Edits to an antibody Fv against a Hyalangium minutum DUF5666 protein

The target was the DUF5666 domain-containing protein from Hyalangium minutum, possibly a single domain of it: MGPGSVVRQSAPNTEVFQGTLRALEGDRMRMVDANGYVYEFGVGQQTRIMGPEGESVSPQSLREGMPVRIVTQPGGTENEVVTLQAFNPVSASSQ

The starting Fv, with its heavy (H:) and light (L:) chains each numbered sequentially, was: VH: QVQLQETGGGLVQPGGSMKISCVTSGFDFSYYFSSWVRQSPGKGLEWVAEILNDFYDYTTYYAPSVKGRFTVSRDDSQNMVYLQMNNLRAEDTGIYYCAQMDPAYLPFIYWGQGTTVTVSS VL: DIVLTQTPLTLPVSPGQRATISCRASQSLDGRSRSGLNWYQQKPGQPPKLLVHAVSNLASGVPARFSGSGSGTDFTLTIHPVEPEDFATYYCQQRGPDTHTFGGGTKLEIK

Here is the predicted structure of the unmutated complex.
């Protein structure tokens, strides 16, 4: 493990979710997990939105169908996103 | 044009093995979850196996009736999904469909034409 | 596993009438109702075709005479009016945590 580049694991007081982005509207997002459960999360100005390599990306780059990994923080506000990592869906086949 | 075609079906003896394949084109196969669904005369549709996409590390699931005997796999570079079937039984006889599930909405939206597997002495 | 029980097994109707097909789940689907129950049509010699997803959303190209509804354990596909091309077998299906199950099917037949 390199100095200063430790990849953080889920801490005991955080929750990690993964799924496919269904909607992002204002301060709410919806995600469907692989088992069919639909989750709704709060997204705020403090939410860090990242691309596949952890680079900061614009919220406007998010599209329905993107795979996402989401870290939430427990506390007074349930279902609030701390980080949202979005992955590119594979492009439609050129045919 | 979306196309899915299963191949490799045929007659096999009880206890035998068979591998069936599905080749796909006209859509972004690597995005989808891929399942095998079978159908026999007088029984309805039965989901058999599923393999998720790369985002989920190609996780696999199996119906209880086939778990331990069947292995699903995929090759995204060739747009192919496979089903290895071992220790086949008479109740495995049927038409096997390759079916694709959109992870964002979770229905089986694309279906192949089916390949027939007959397990008989 | 969740068992889906469809009724009736065979439904004779005349064109122009209403057809109502029921699907009952062995456990509530409420925790997944927005993604949980789908309906398919299958004609002889053809693969299934998606009609309805997430209980009530019509798939692209499906005529408005089809509708889905329900919650909890009880779900319904309604066809009104029935057209000659609608005579087929209909299946409900749900996605569980690590399995999928189909109902046993309802054959819609001309009366």
């Amino acid at each position: 493990m390199g100095p200063g580049s430790v990849v953080r694991q889920s801490a005991p007081n955080t929750e990690v979710f993964q799924g496919t982005l269904r909607a992002l509207e204002g301060d709410r997002m919806r995600m469907v997990d692989a088992n069919g459960y639909v989750y709704e999360f709060g997204v705020g100005q403090q939410t860090r939105i990242m691309g596949p390599e952890g680079e900061s990306v614009s919220p406007q780059s998010l599209r329905e169908g993107m795979p996402v990994r989401i870290v939430t923080q427990p506390g007074g506000t349930e279902n609030e996103v701390v980080t949202l990592q979005a992955f590119n869906p594979v492009s439609a086949s050129s045919q | 044009q979306v196309q899915l075609q299963e191949t490799g079906g045929g007659l096999v003896q009880p206890g035998g093995s068979m591998k069936i394949s599905c080749v796909t084109s006209g859509f972004d196969f690597s995005y989808y979850f891929s399942s095998w669904v079978r159908q026999s005369p007088g029984k309805g549709l039965e989901w058999v196996a599923e393999i998720l996409n790369d985002f989920y590390d190609y996780t696999t699931y199996y119906a209880p009736s086939v778990k331990g005997r069947f292995t699903v796999s995929r090759d995204d570079s060739q747009n192919m999904v496979y089903l290895q079937m071992n220790n086949l039984r008479a109740e495995d006889t049927g038409i096997y469909y390759c079916a694709q599930m959109d992870p964002a909405y979770l229905p089986f939206i694309y279906w192949g034409q089916g390949t027939t597997v007959t397990v008989s002495s | 596993d969740i068992v889906l029980t469809q009724t009736p097994l065979t439904l004779p109707v005349s064109p122009g009438q209403r057809a109502t097909i029921s699907c009952r789940a062995s456990q509530s689907l409420d925790g997944r109702s927005r993604s949980g129950l789908n309906w398919y049509q299958q004609k002889p010699g053809q693969p299934p075709k998606l009609l309805v997803h997430a209980v009530s959303n019509l798939a692209s190209g499906v005529p408005a005479r089809f509708s889905g509804s329900g919650s909890g354990t009880d779900f319904t596909l309604t066809i009104h009016p029935v057209e000659p091309e609608d005579f087929a077998t209909y299946y409900c299906q749900q996605r569980g945590p690590d399995t999928h199950t189909f109902g046993g099917g309802t054959k819609l037949e001309i009366k």

Nothing here was measured; all structures and effects on binding are computational predictions.

Round 1 modelled H:Y31F in CDR-H1, where the tyrosine lay against target G65. The edit appeared to impair predicted binding, and the starting design remained the baseline. The variant could not be placed on the target with confidence. Since only a hydroxyl was removed, that group probably mattered, perhaps as a partner for the target backbone.

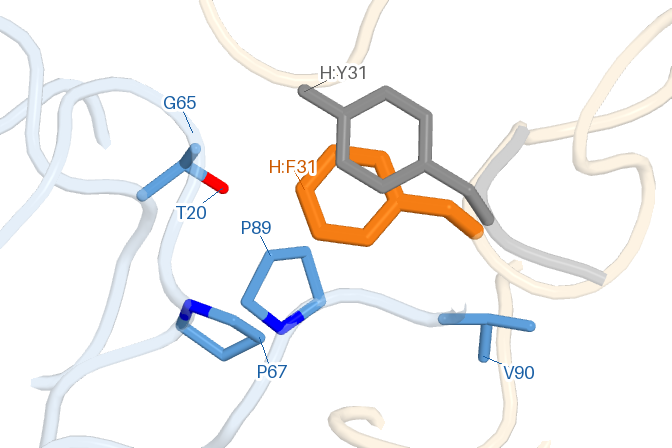
H:Y31F overlaid on the baseline pose near target G65, P67 and P89, with the old side chain gray, the new one orange and target residues blue. Each close-up shows one of several predicted models, with close polar atoms joined by dashes; the description keeps to bonds found in a majority of the models.

Round 2 tried H:F55R in CDR-H2. The phenylalanine nestled among target Q18, P67, V68, R69 and F87, and its backbone hydrogen-bonded to R69. The variant was predicted to engage the target far less tightly than the baseline. No reliable pose emerged. A flexible, charged side chain was probably a poor substitute for a ring on this largely nonpolar patch.

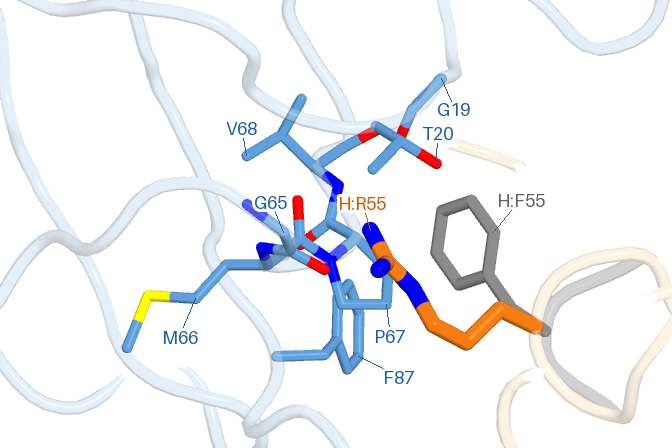
H:F55R overlaid on the baseline pose near target P67, V68 and F87.

Round 3 put H:F55D in place of the same ring, beside target P67, R69 and F87. As a result, predicted affinity fell steeply, and the pose was again uncertain. Aspartate might in principle have paired with R69, but the failure of both charges suggested that nonpolar packing counted for more here.

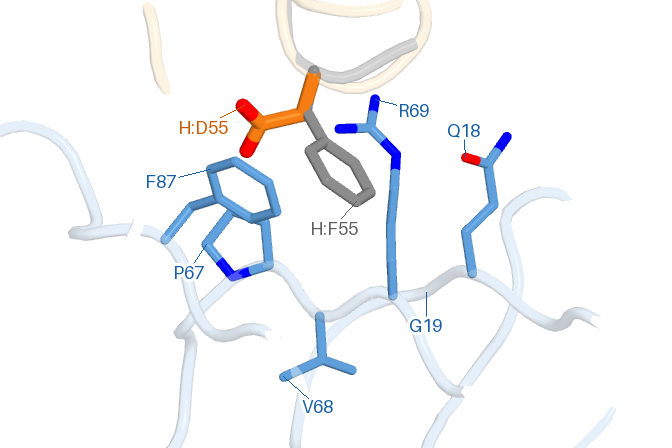
H:F55D overlaid on the baseline pose near target Q18, R69 and F87.

Round 4 made H:F55Y, adding a hydroxyl to the ring that sat against target P67 and F87. This was strongly unfavorable for modelled binding and gave no dependable pose. Aromatic character alone was evidently insufficient. The site may have had no room for the hydroxyl, or no partner to repay its loss of water.

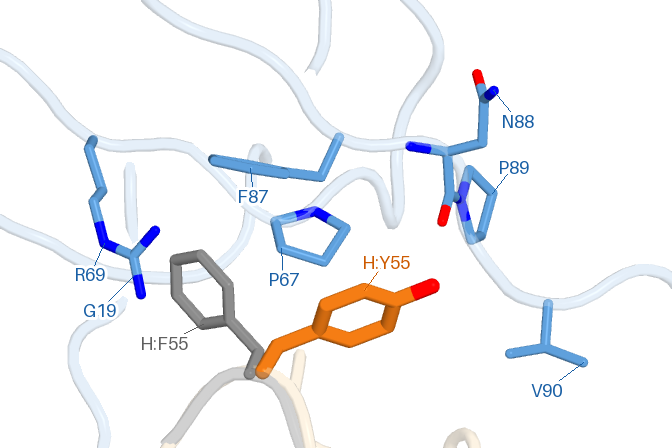
H:F55Y overlaid on the baseline pose near target P67, F87 and P89.

Round 5 combined H:Y31S+H:Y56A+H:L106Y. H:Y31 had touched target G65, H:Y56 in CDR-H2 had covered target Q18 and A34, and H:L106 in CDR-H3 had rested on target V32 and G36. The computed effect on binding was sharply negative, with no trustworthy pose. Removing two rings while enlarging the leucine could have spoiled the fit in several places, so no single edit could be blamed.

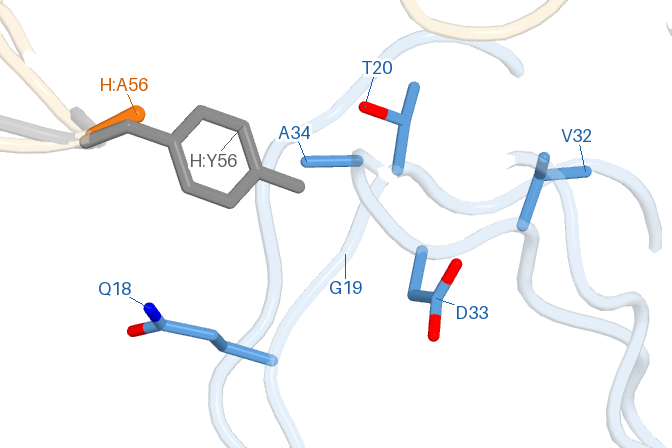
H:Y56A overlaid on the baseline pose near target Q18, V32 and A34.

Round 6 tested L:R95S in CDR-L3, where the arginine hydrogen-bonded to the backbone of target A34. For this variant, binding was expected to be much weaker than the baseline's. Its placement was unresolved. Serine can donate a hydrogen bond, but it was probably too short to reach that carbonyl.

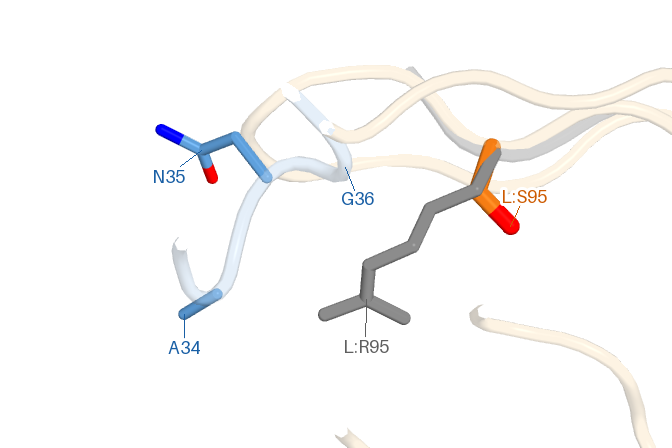
L:R95S overlaid on the baseline pose near target A34, N35 and G36.

Round 7 modelled L:R95T, replacing the same partner of the target A34 backbone. It appeared to impair predicted binding severely and left the pose in doubt. Threonine adds bulk but no reach over serine, so both results fitted a need for a long donor at this loop.

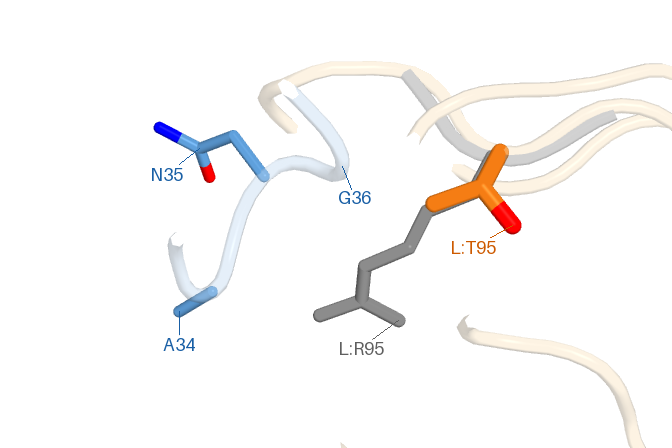
L:R95T overlaid on the baseline pose near target A34, N35 and G36.

Round 8 made H:Y56V on its own, at the tyrosine spanning target Q18 and A34. The variant was predicted to hold the target far less tightly than the baseline, and no convincing complex formed. Valine is hydrophobic but short and branched, and presumably could not cover what the broad ring had.

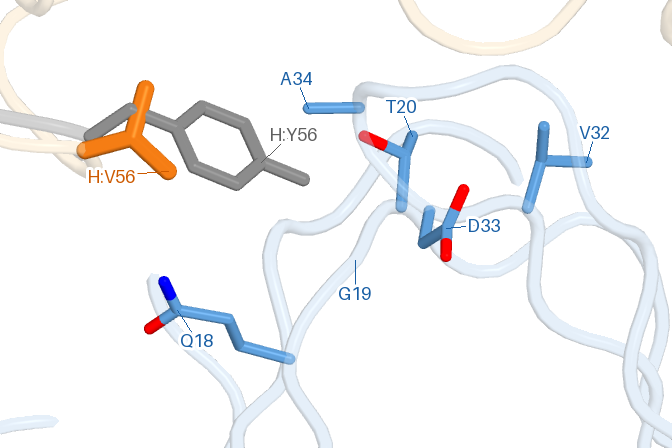
H:Y56V overlaid on the baseline pose near target Q18, T20 and A34.

Round 9 combined H:Y31F+H:Y56D+H:P103N. The tyrosines had met target G65 and target Q18 and A34, respectively, while the CDR-H3 proline only grazed target T20 and V32. Computed affinity dropped steeply, and the pose could not be established. H:Y31F and a smaller side chain at H:56 had each been costly alone, so this said little about the proline.

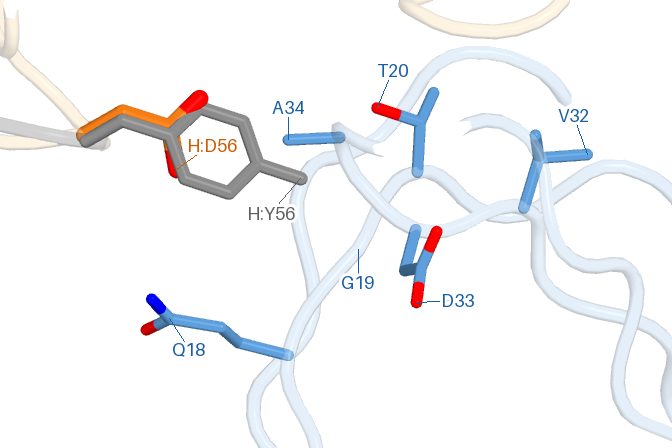
H:Y56D overlaid on the baseline pose near target Q18, D33 and A34.

Round 10 introduced H:M101R+H:F108D+H:I109E in CDR-H3, where none of the old residues had kept steady contact with the target. The combination was favorable for predicted binding and became the baseline. H:R101 hydrogen-bonded to the backbone of target A34, while the two acidic residues made no lasting target contact. The pose shifted, bringing L:P97 against target Y37, parting H:Y105 from target E64 and breaking the bond from L:R95 to A34. One arginine had thus taken over from another at A34. That was a plausible source of the gain, but the acids might also have reshaped the loop, and the edits were not separated.

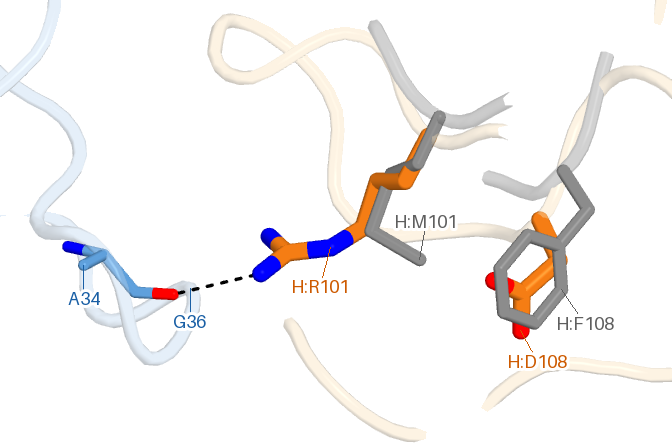
H:M101R and H:F108D with target A34 and G36.

Round 11 tried H:R101E+H:L106P+H:P107E, all in CDR-H3. H:R101 had bonded to the target A34 backbone, H:L106 had lain on target G36, and H:P107 had no persistent contact. The effect on modelled binding was strongly negative, and no credible pose was found. Glutamate cannot donate to a carbonyl as arginine does, though moving the proline could equally have distorted the loop.

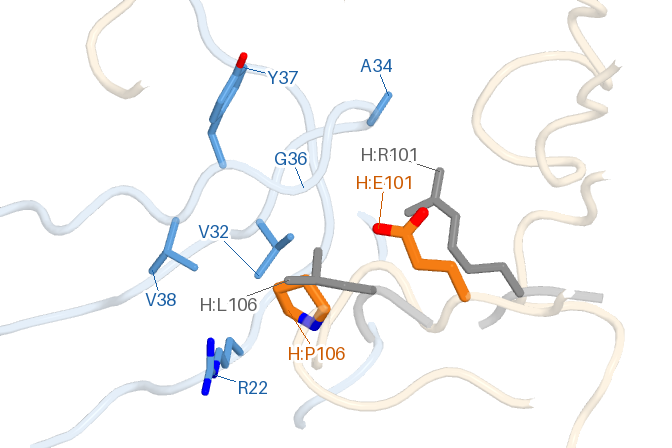
H:L106P and H:R101E near target V32, A34 and G36.

Round 12 combined H:Y32I+H:R101K+L:S35K. H:Y32 in CDR-H1 had no steady hold on the target, while H:R101 and the CDR-L1 residue L:S35 hydrogen-bonded to the backbones of target A34 and G36, respectively. Binding was expected to be far weaker than the baseline's, and the pose was indeterminate. Keeping a positive charge at H:101 did not suffice in this company. Lysine lacks arginine's flat array of donors, but crowding at L:35 or altered packing at H:32 could also have been responsible.

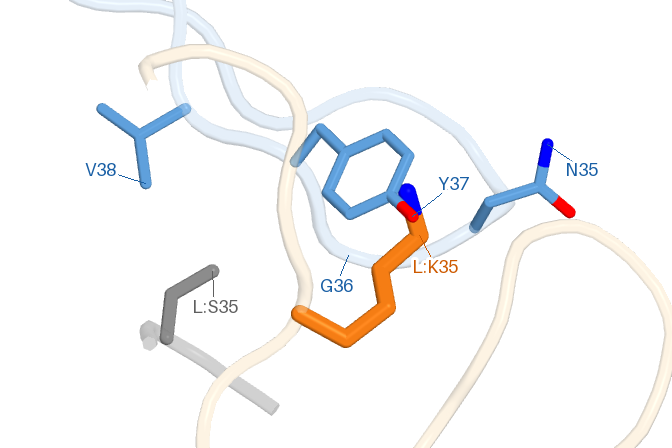
L:S35K overlaid on the baseline pose near target N35, G36 and Y37.

Round 13 modelled L:R32W in CDR-L1. In the baseline, the arginine lay along target Y37 and Y39 and hydrogen-bonded to the backbone of target V38. The edit appeared to impair predicted binding. Tryptophan packed against Y37 and V38 but kept neither the Y39 contact nor the hydrogen bond, and as the pose moved, L:S35 lost its bond to target G36. The added nonpolar surface apparently did not repay those losses.

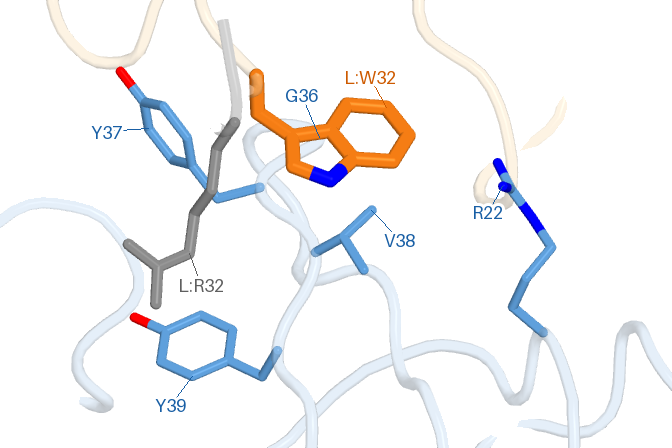
L:R32W with target Y37, V38 and Y39.

Round 14 tested H:P103L, at the proline that brushed target T20 and V32. The variant was predicted to engage the target much less tightly than the baseline and could not be positioned reliably. Such faint contacts hardly explained so large a loss. The proline may have been holding CDR-H3 in shape, or fitting a gap too narrow for leucine.

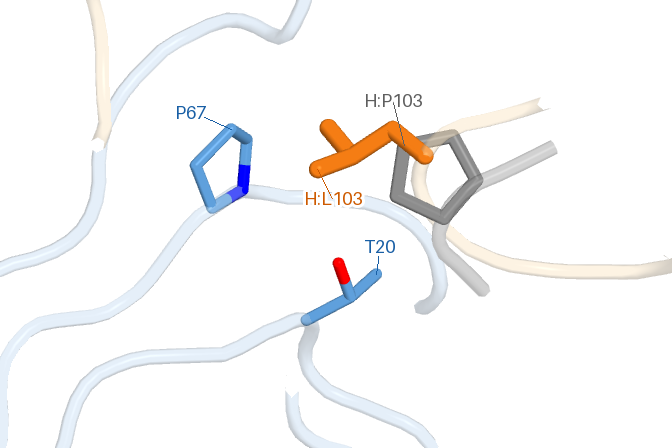
H:P103L near target T20 and P67.

Round 15 made L:G36V in CDR-L1, where the glycine had no regular contact with the target. Predicted affinity increased, and the edit was carried into the baseline. The valine packed against target G36 and Y37, and the pose adjusted. L:R34 replaced L:R32 on target Y37 and Y39, L:R95 settled against target N35, and L:S35 gave up its bond to target G36. A target glycine leaves room for close approach, which a compact hydrophobic side chain probably exploited, and valine may also have stiffened the binder's loop.

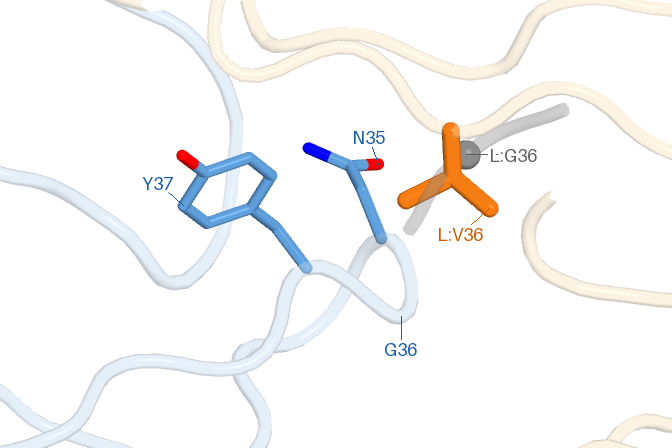
L:G36V with target N35, G36 and Y37, the previous binder overlaid on the new pose.

Round 16 tried H:P103H, replacing the proline that lightly touched target T20 and V32. It was strongly unfavorable for computed binding. The histidine only skimmed target T20 and P67, and the shifted pose drew H:F55 away from target Q18. As with leucine, a larger residue lacking proline's backbone constraint seemed to disturb the surrounding fit while offering little of its own.

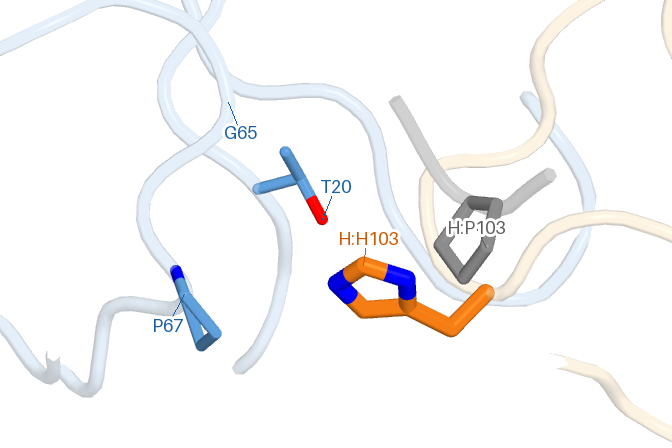
H:P103H near target T20, G65 and P67.

Round 17 introduced H:D102N in CDR-H3, at an aspartate with no stable target contact. The predicted effect on binding was positive, and the variant became the baseline. The asparagine stayed clear of the target too, so contacts did not explain the gain. Removing a negative charge with little change in shape may have helped the loop indirectly.

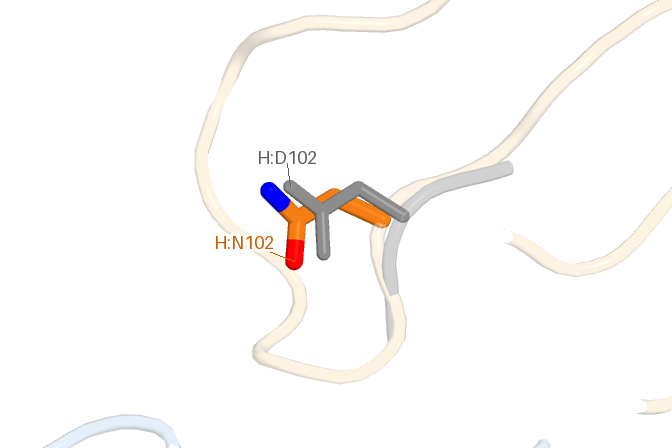
H:D102N, with no target residue close enough to be drawn.

Round 18 tested L:S56T in CDR-L2, where the serine made no sustained contact with the target. Binding was expected to be about on par with the baseline's, and the edit was not kept. Threonine likewise stayed off the target, as one might expect of a conservative change outside the interface.

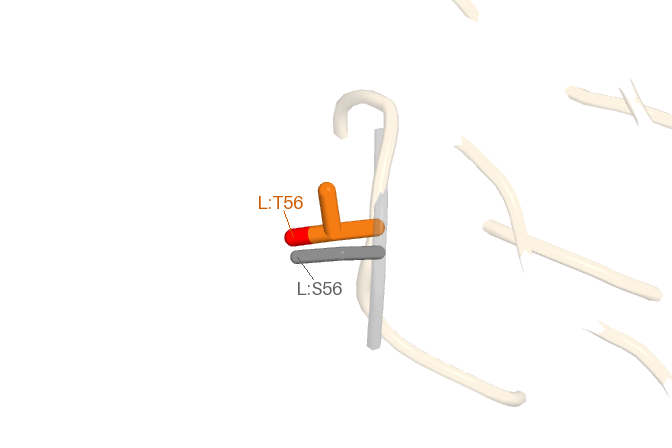
L:S56T, with no target residue near enough to be drawn.

The best design overall came from round 17 and carried H:M101R+H:D102N+H:F108D+H:I109E+L:G36V. It was predicted to bind far better than the starting design, with a confidently modelled interface.

Its sequence was: VH: QVQLQETGGGLVQPGGSMKISCVTSGFDFSYYFSSWVRQSPGKGLEWVAEILNDFYDYTTYYAPSVKGRFTVSRDDSQNMVYLQMNNLRAEDTGIYYCAQRNPAYLPDEYWGQGTTVTVSS VL: DIVLTQTPLTLPVSPGQRATISCRASQSLDGRSRSVLNWYQQKPGQPPKLLVHAVSNLASGVPARFSGSGSGTDFTLTIHPVEPEDFATYYCQQRGPDTHTFGGGTKLEIK

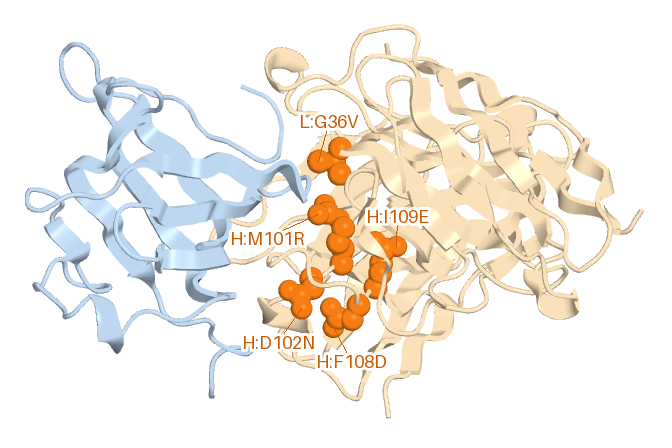
The final complex, with the target pale blue, the binder pale orange and side chains that differ from the start shown as orange spheres.

Taken together, the predictions favored aromatic packing on the target's strands and hydrogen bonds to its exposed backbone. The patch formed by target Q18, P67, V68, R69 and F87 preferred phenylalanine at H:55 over either charge and even over tyrosine. Tyrosine suited H:56, across target Q18 and A34. It also suited H:31, which in the final model hydrogen-bonded to the backbone of target G65 and packed on P89. Proline was favored at H:103, where its backbone ended up bonded to target T20.

Along target A34 to Y39, the predictions favored arginines and a compact hydrophobic residue. H:R101 bonded to the A34 backbone, though it was never tested alone, while L:R95 lay against N35, L:R34 against Y37 and Y39, and L:V36 against G36 and Y37. Off the contact surface, neutral asparagine was preferred to aspartate at H:102. The changes to avoid, on these predictions, were replacing H:F55, dropping the H:Y31 hydroxyl, shrinking H:Y56, enlarging H:P103, putting tryptophan at L:32 and, at least in the starting pose, shortening L:R95. The computed gains all came from keeping the established anchors and editing loop positions that had not yet been in steady contact with the target.